# Designing a minibinder for a Shewanella secretion co-chaperone

The target is an EscE/YscE/SsaE family type III secretion system needle protein co-chaperone from Shewanella.

Target sequence: MTASPVSMTTLEARLRANDADKEIQGIRQDLQDSSNWTKRQMNAGCRPEEYTQLTKDLAALDAANQVLDQIQSK

Starting binder: MSEEEKKEKREQIQTDAAFFAVEAVREALKNGRKNIRDEVLKMMEEFKKATEDDPDLKEEEIEAPFEKILKRLDA

Modelled complex:
């Protein structure tokens, strides 16, 4: 997979081109959707290795939300 | 640039680092799974490289939001 290098200037411009709260809210929605999907996979039954990976995915999603909380508390 | 402006720039860059760490998680999950660890590490290195010219930034401060996510993946 070849993705163009992400420009920090372009990413900064995205954050500042719109209301930062709107960008963050969209990200929170995506994280919530991913968390719900992940929980459904775990509840539907999966192999132990898959369960371990899905648990790590949930932990990462939780950590990402905590990072977002730090951005908004500033 | 004044000392006050340098401090504000440093805090803004730290906030950007946190935003990009979250973006890395989101991108990994959108692609059906990519290894979240790999995507977070990739974004962290790109951000560190983009900011390496600023002597006021400590590498640890830039890494902090990425490392928070990585530590949860390692638990």
């Amino acid at each position: 997979m070849t993705a163009s290098p992400v420009s920090m200037t372009t990413l900064e411009a995205r954050l500042r081109a719109n209301d930062a709260d709107k960008e963050i809210q969209g990200i929170r929605q995506d994280l919530q959707d991913s968390s719900n999907w992940t929980k459904r996979q775990m509840n539907a039954g999966c192999r132990p290795e898959e369960y371990t990976q899905l648990t790590k995915d949930l932990a990462a999603l939780d950590a990402a939300n905590q990072v977002l909380d730090q951005i908004q508390s500033k | 640039m004044s000392e006050e402006e340098k401090k504000e720039k440093r805090e803004q860059i730290q906030t950007d680092a946190a935003f990009f760490a979250v973006e890395a998680v989101r991108e990994a999950l959108k692609n059906g799974r990519k290894n979240i660890r790999d995507e977070v590490l990739k974004m962290m290195e790109e951000f560190k490289k983009a900011t390496e010219d600023d002597p006021d930034l400590k590498e640890e401060e830039i890494e902090a939001p990425f490392e928070k996510i990585l530590k949860r993946l390692d638990a």

All structures and substitution effects here are computed predictions, not measurements.

## F19Q and R72W

Problem: Binder F19, in helix 1, packs against target L15, I27 and I71. Binder R72, in helix 3, touches target A59 and A63 and forms a salt bridge with D62. What do glutamine and tryptophan do?

Solution: The modelled interaction gets much weaker, so the starting design remains the current lead. No reliable pose emerges. Lost hydrophobic packing at 19 or crowding at 72 could be responsible.

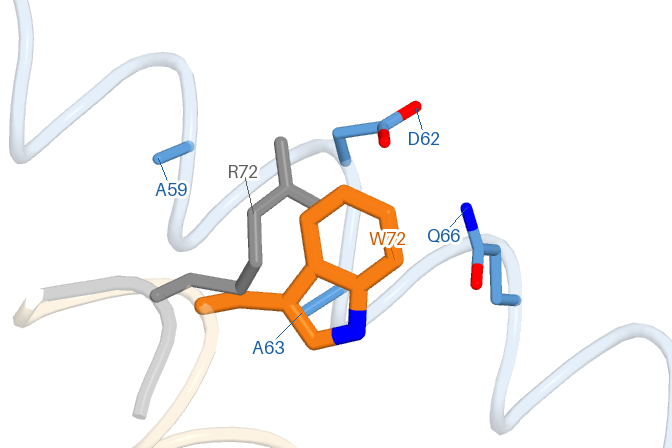
R72W near target A59, D62 and A63, with the old side chain gray, the new one orange and target residues blue. Only one of the repeated predictions is pictured each time, with dashes for its possible hydrogen bonds; the text counts only contacts that most of the models share.

## E46D and F47W

Problem: In binder helix 2, E46 grazes target V6 and F47 rests on M8. Does a shorter acid beside a larger ring matter?

Solution: The pair is predicted to be harmless, but is not kept. D46 grazes target P5 and W47 still meets M8, suggesting room for a bigger ring.

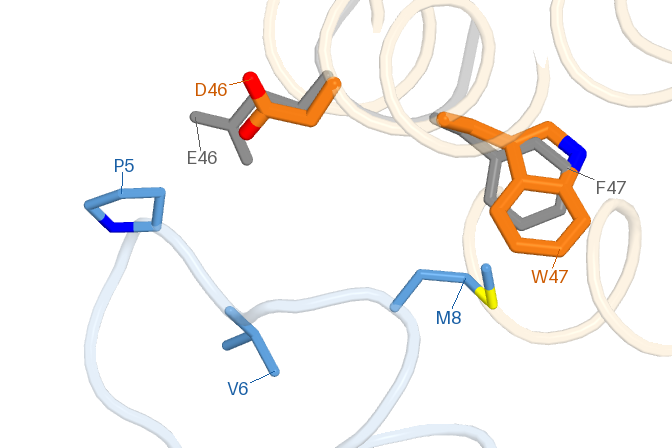
F47W and E46D near target P5, V6 and M8.

## R72Q

Problem: Binder R72 pairs with target D62. What happens without its charge?

Solution: Predicted binding hardly changes, and the current lead stays. Q72 still touches target A59 and A63, so the salt bridge appears dispensable.

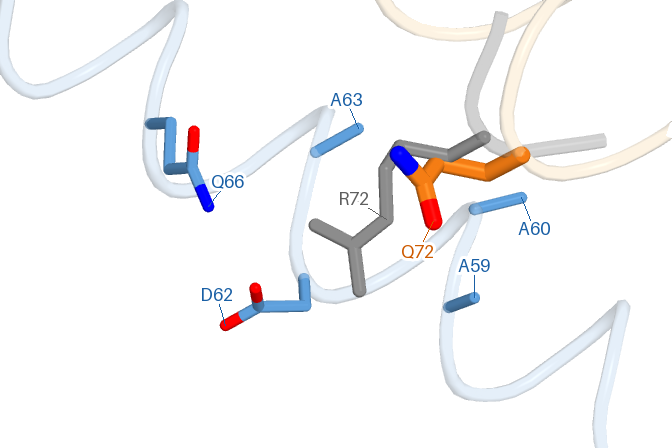
R72Q near target A59, D62 and A63.

## I36L

Problem: Binder I36, in helix 2, packs against target D57 and A60. Does moving its branch point matter?

Solution: The model sees little difference, and I36 stays. L36 only brushes those residues, though new contacts from binder F20 to target L15 and binder V22 to target I27 may compensate.

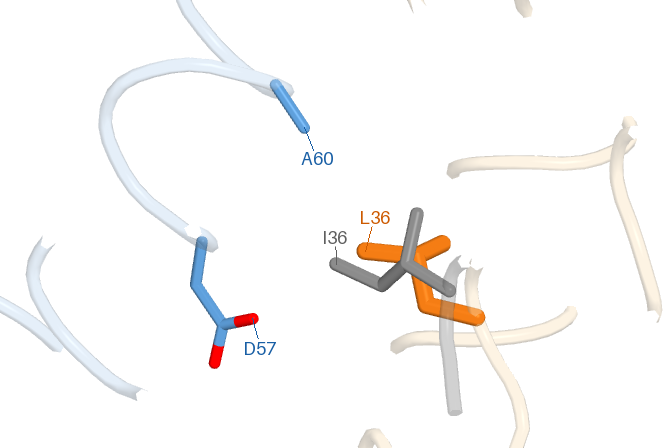
I36L near target D57 and A60.

## T15L and P65M

Problem: Binder T15, in helix 1, touches target I71, and binder P65, in helix 3, touches target V67. How do larger hydrophobic residues fare?

Solution: Together they are expected to hurt and are dropped. With no dependable pose, the cause is unclear, although replacing proline could alter the shape of helix 3.

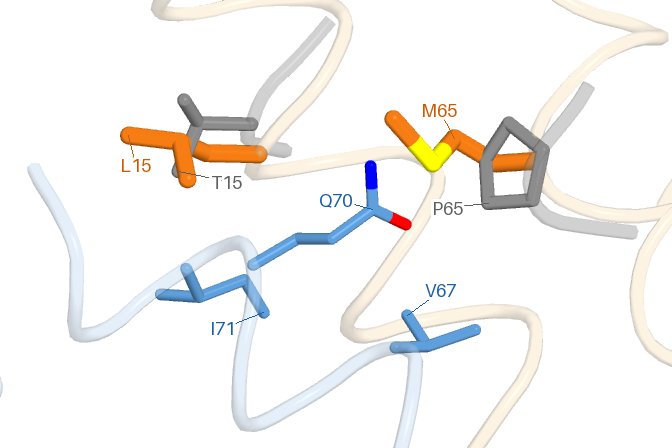
T15L and P65M near target V67, Q70 and I71.

## F20Y and R26D

Problem: In binder helix 1, F20 packs against target M8 and L11. Binder R26 touches target I27 and pairs with D30, but lies near the positive R14. What follows from an added hydroxyl and a reversed charge?

Solution: The modelled interaction holds level, and neither is kept. Y20 retains its packing and hydrogen-bonds to the backbone of target M8. D26 faces the like charge of target D30, but binder K30 takes over the salt bridge, perhaps offsetting the repulsion.

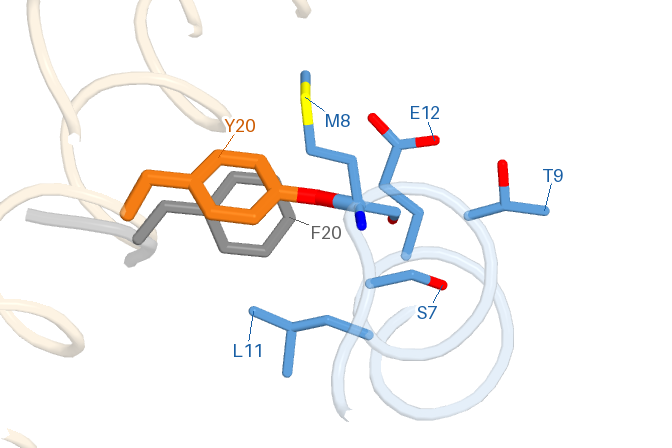
F20Y near target M8, L11 and E12.

## V22Q and A50M

Problem: Binder V22, in helix 1, sits against target A64, V67 and L68. Binder A50, in helix 2, touches target M8. Do longer side chains fit?

Solution: This variant is about as likely to bind, by the model, and is set aside. Q22 meets target I27, A64 and L68, probably packing through its carbon stem, while M50 stays on M8.

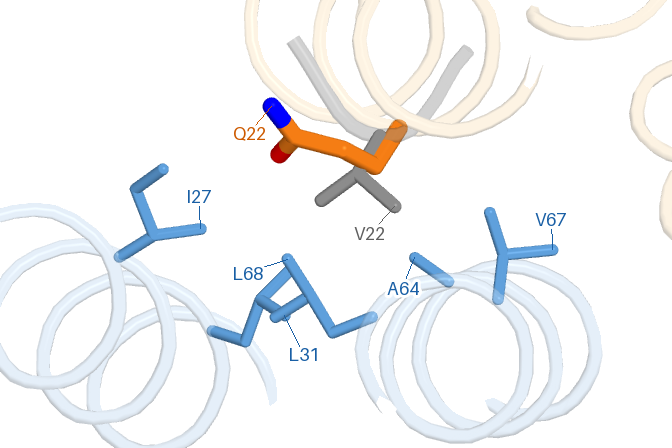
V22Q near target I27, A64, V67 and L68.

## F19H and E46D

Problem: Binder F19 spans target L15, I27 and I71, while binder E46 skims target V6. What about a polar ring and a shorter acid?

Solution: The prediction is neutral, leaving the current lead in place. H19 keeps only target L15, and D46 grazes M8. Histidine may partly stand in for phenylalanine, and a new salt bridge from binder K30 to target D30 may compensate.

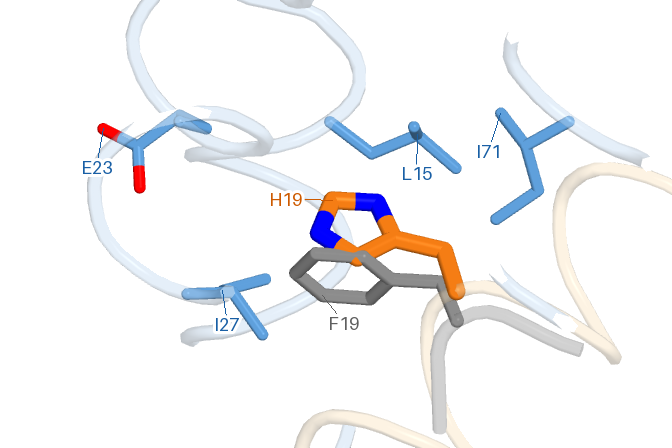
F19H near target L15, I27 and I71.

## F20I and V25A

Problem: In binder helix 1, F20 covers target M8 and L11, and V25 touches target A64. Can both shrink?

Solution: The pair is predicted to be harmful and is discarded. The model finds no convincing pose. Either substitution could leave a gap in the hydrophobic packing.

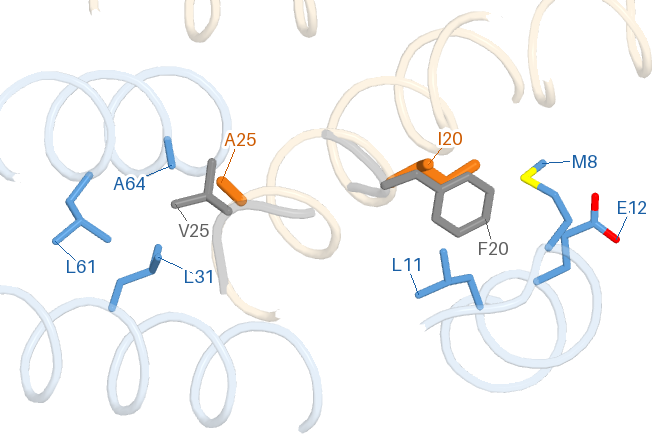
F20I and V25A near target M8, L11 and A64.

## F20M and F47Y

Problem: Binder F20 and F47 both touch target M8, and F20 also reaches L11. How do methionine and tyrosine compare?

Solution: Predicted binding is essentially unchanged, so both phenylalanines stay. M20 holds only target L11, and Y47 makes no consistent contact. The packing around target M8 seems forgiving.

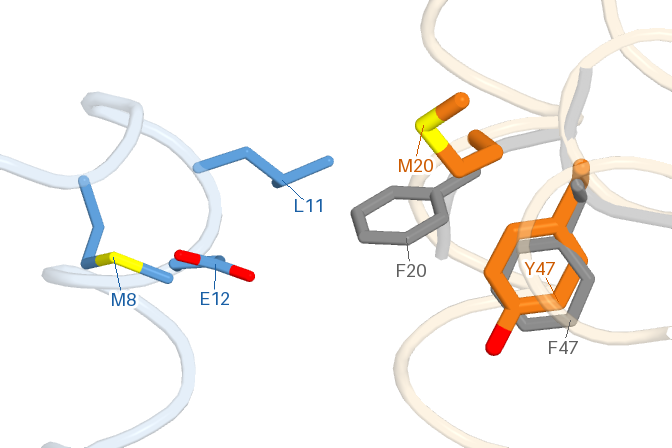
F20M and F47Y near target M8, L11 and E12.

## F19D and K68H

Problem: Binder F19 lies among target L15, I27 and I71. Binder K68, in helix 3, packs against and hydrogen-bonds to target Q66. What do aspartate and histidine bring?

Solution: The variant is far less likely to bind, by the model, and is dropped. No pose is trustworthy. Burying a charge at 19 is a plausible cause, though H68 may contribute.

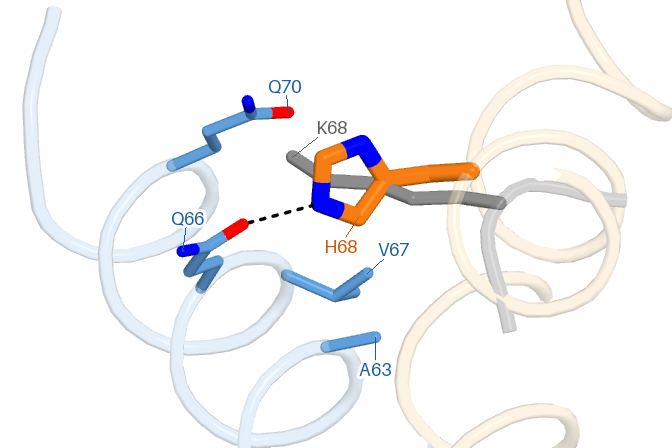
K68H near target A63, Q66 and V67.

## L29H

Problem: Binder L29, in helix 1, packs against target L61. Is there a place for a polar ring?

Solution: Histidine is predicted to be harmless, but is not adopted. It hydrogen-bonds to target S34 and T38 and packs against S34 and W37, apparently an even trade for L61.

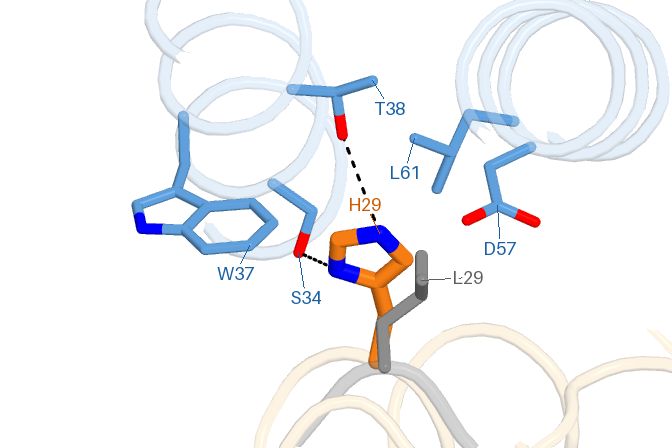
L29H near target S34, W37, T38 and L61.

## P65I

Problem: Binder P65 rests on target V67. What does isoleucine do by itself?

Solution: The modelled interaction gets weaker, so proline stays. I65 makes no stable contact, and binder R72 and L73 lose target A59 and K56, respectively. Proline may help position helix 3, which also fits the P65M variant.

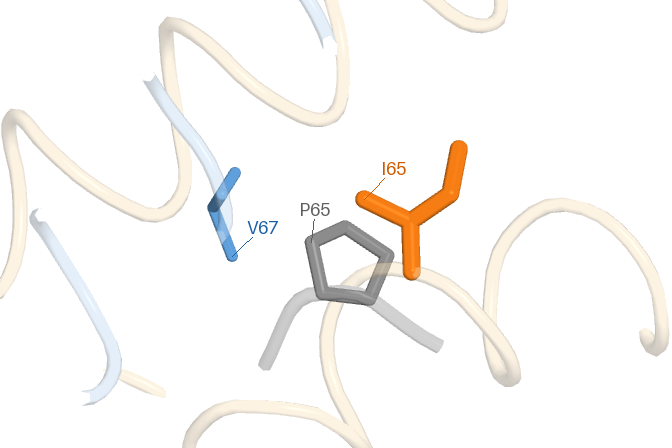
P65I near target V67.

## F47Y and R72V

Problem: Binder F47 touches target M8, while binder R72 reaches target A59, A63 and D62. What comes of tyrosine and valine?

Solution: The model shows no real change, and the current lead stands. Y47 meets target M8, and V72 keeps A59 and A63. Again the salt bridge looks unnecessary.

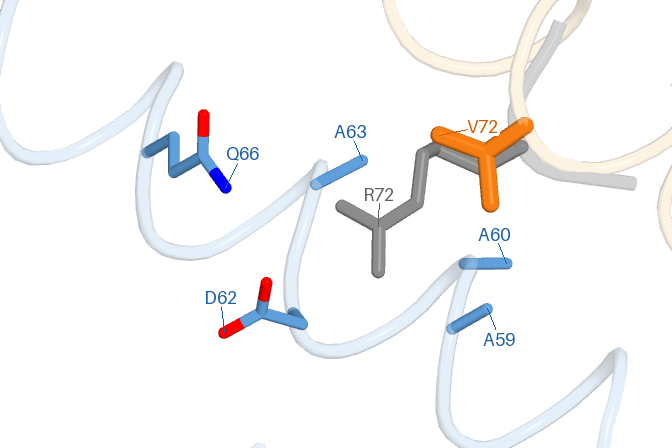
R72V near target A59, D62 and A63.

## R72A

Problem: Binder R72 lies across target A59 and A63 to reach D62. What if only a methyl group remains?

Solution: Alanine is expected to help, and this variant becomes the current lead. A72 touches only target A59, while binder L29 gains target S34. The contacts do not clearly explain the improvement. Alanine may stabilize the helix or let it sit closer than glutamine or valine does.

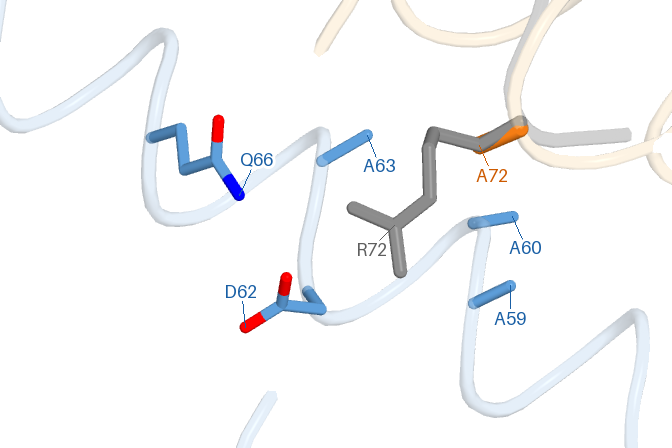
R72A near target A59, D62 and A63.

## I36V and L73I

Problem: Binder I36 touches target D57 and A60, and binder L73, in helix 3, touches target K56 and A60. What does reshaping both achieve?

Solution: The modelled interaction gets much stronger, and both join A72 in the current lead. V36 keeps target A60, and I73 keeps K56 and A60. Binder V25 now reaches target A60, while binder L29 gains target D57 and a backbone hydrogen bond to S34. The helices may be settling more snugly, but neither substitution can be credited alone.

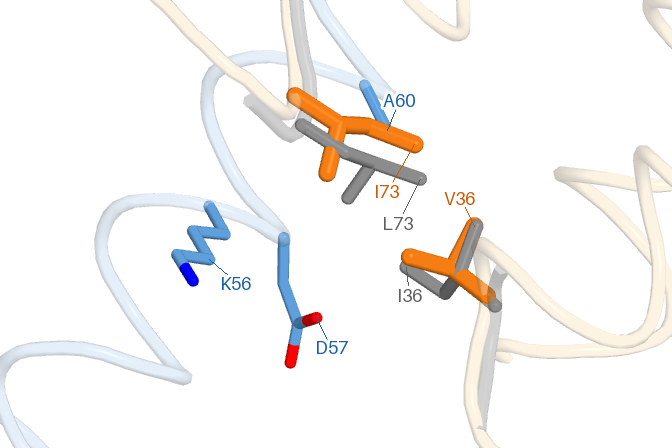
L73I and I36V near target K56, D57 and A60.

## M43Y and K68F

Problem: Binder M43, in helix 2, has no lasting target contact, and binder K68 hydrogen-bonds to target Q66. How do aromatic rings fare here?

Solution: The pair is predicted to be helpful and is carried forward. Y43 only skims target P5 and V6, while F68 packs against A63, Q66 and V67. That broader packing may outweigh the lost hydrogen bond, though F68 is not tested alone.

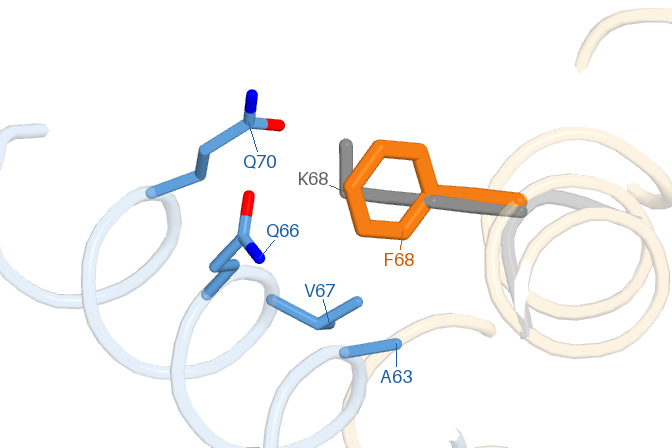
K68F near target A63, Q66 and V67.

## What this target wants

The best design carries I36V, M43Y, K68F, R72A and L73I. By the model, it is far more likely to bind than the starting design.

Final binder: MSEEEKKEKREQIQTDAAFFAVEAVREALKNGRKNVRDEVLKYMEEFKKATEDDPDLKEEEIEAPFEFILKAIDA

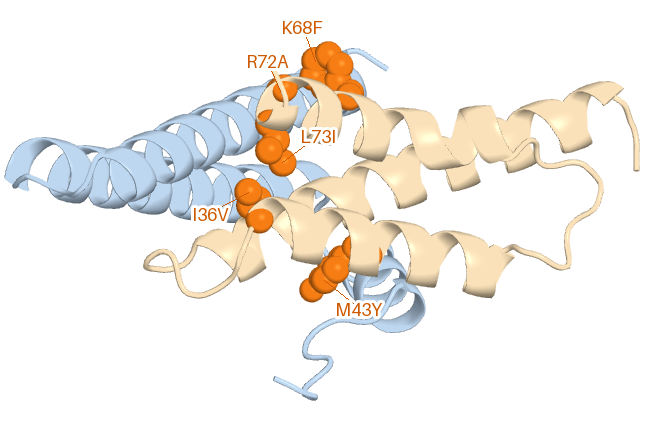
The final complex, with the target pale blue, the binder pale orange and the substituted side chains as orange spheres.

The predictions favor a largely hydrophobic face. In binder helix 1, F19 covers target L11, L15, I24, I27 and I71, while V22 and V25 pack around target A64. Binder F20 and F47 meet target M8 and appear to tolerate some other large side chains.

Around target A59, A60 and A63, the model prefers compact nonpolar residues: alanine at binder 72, and valine at 36 together with isoleucine at 73. Binder I69 packs alongside, and phenylalanine at 68, paired with Y43, extends the face to target Q66 and V67. Salt bridges and added hydrogen bonds seem to matter less than fit.

The predictions argue against replacing binder P65. On less certain evidence from paired substitutions, they also disfavor glutamine or aspartate at binder 19, and F20I combined with V25A.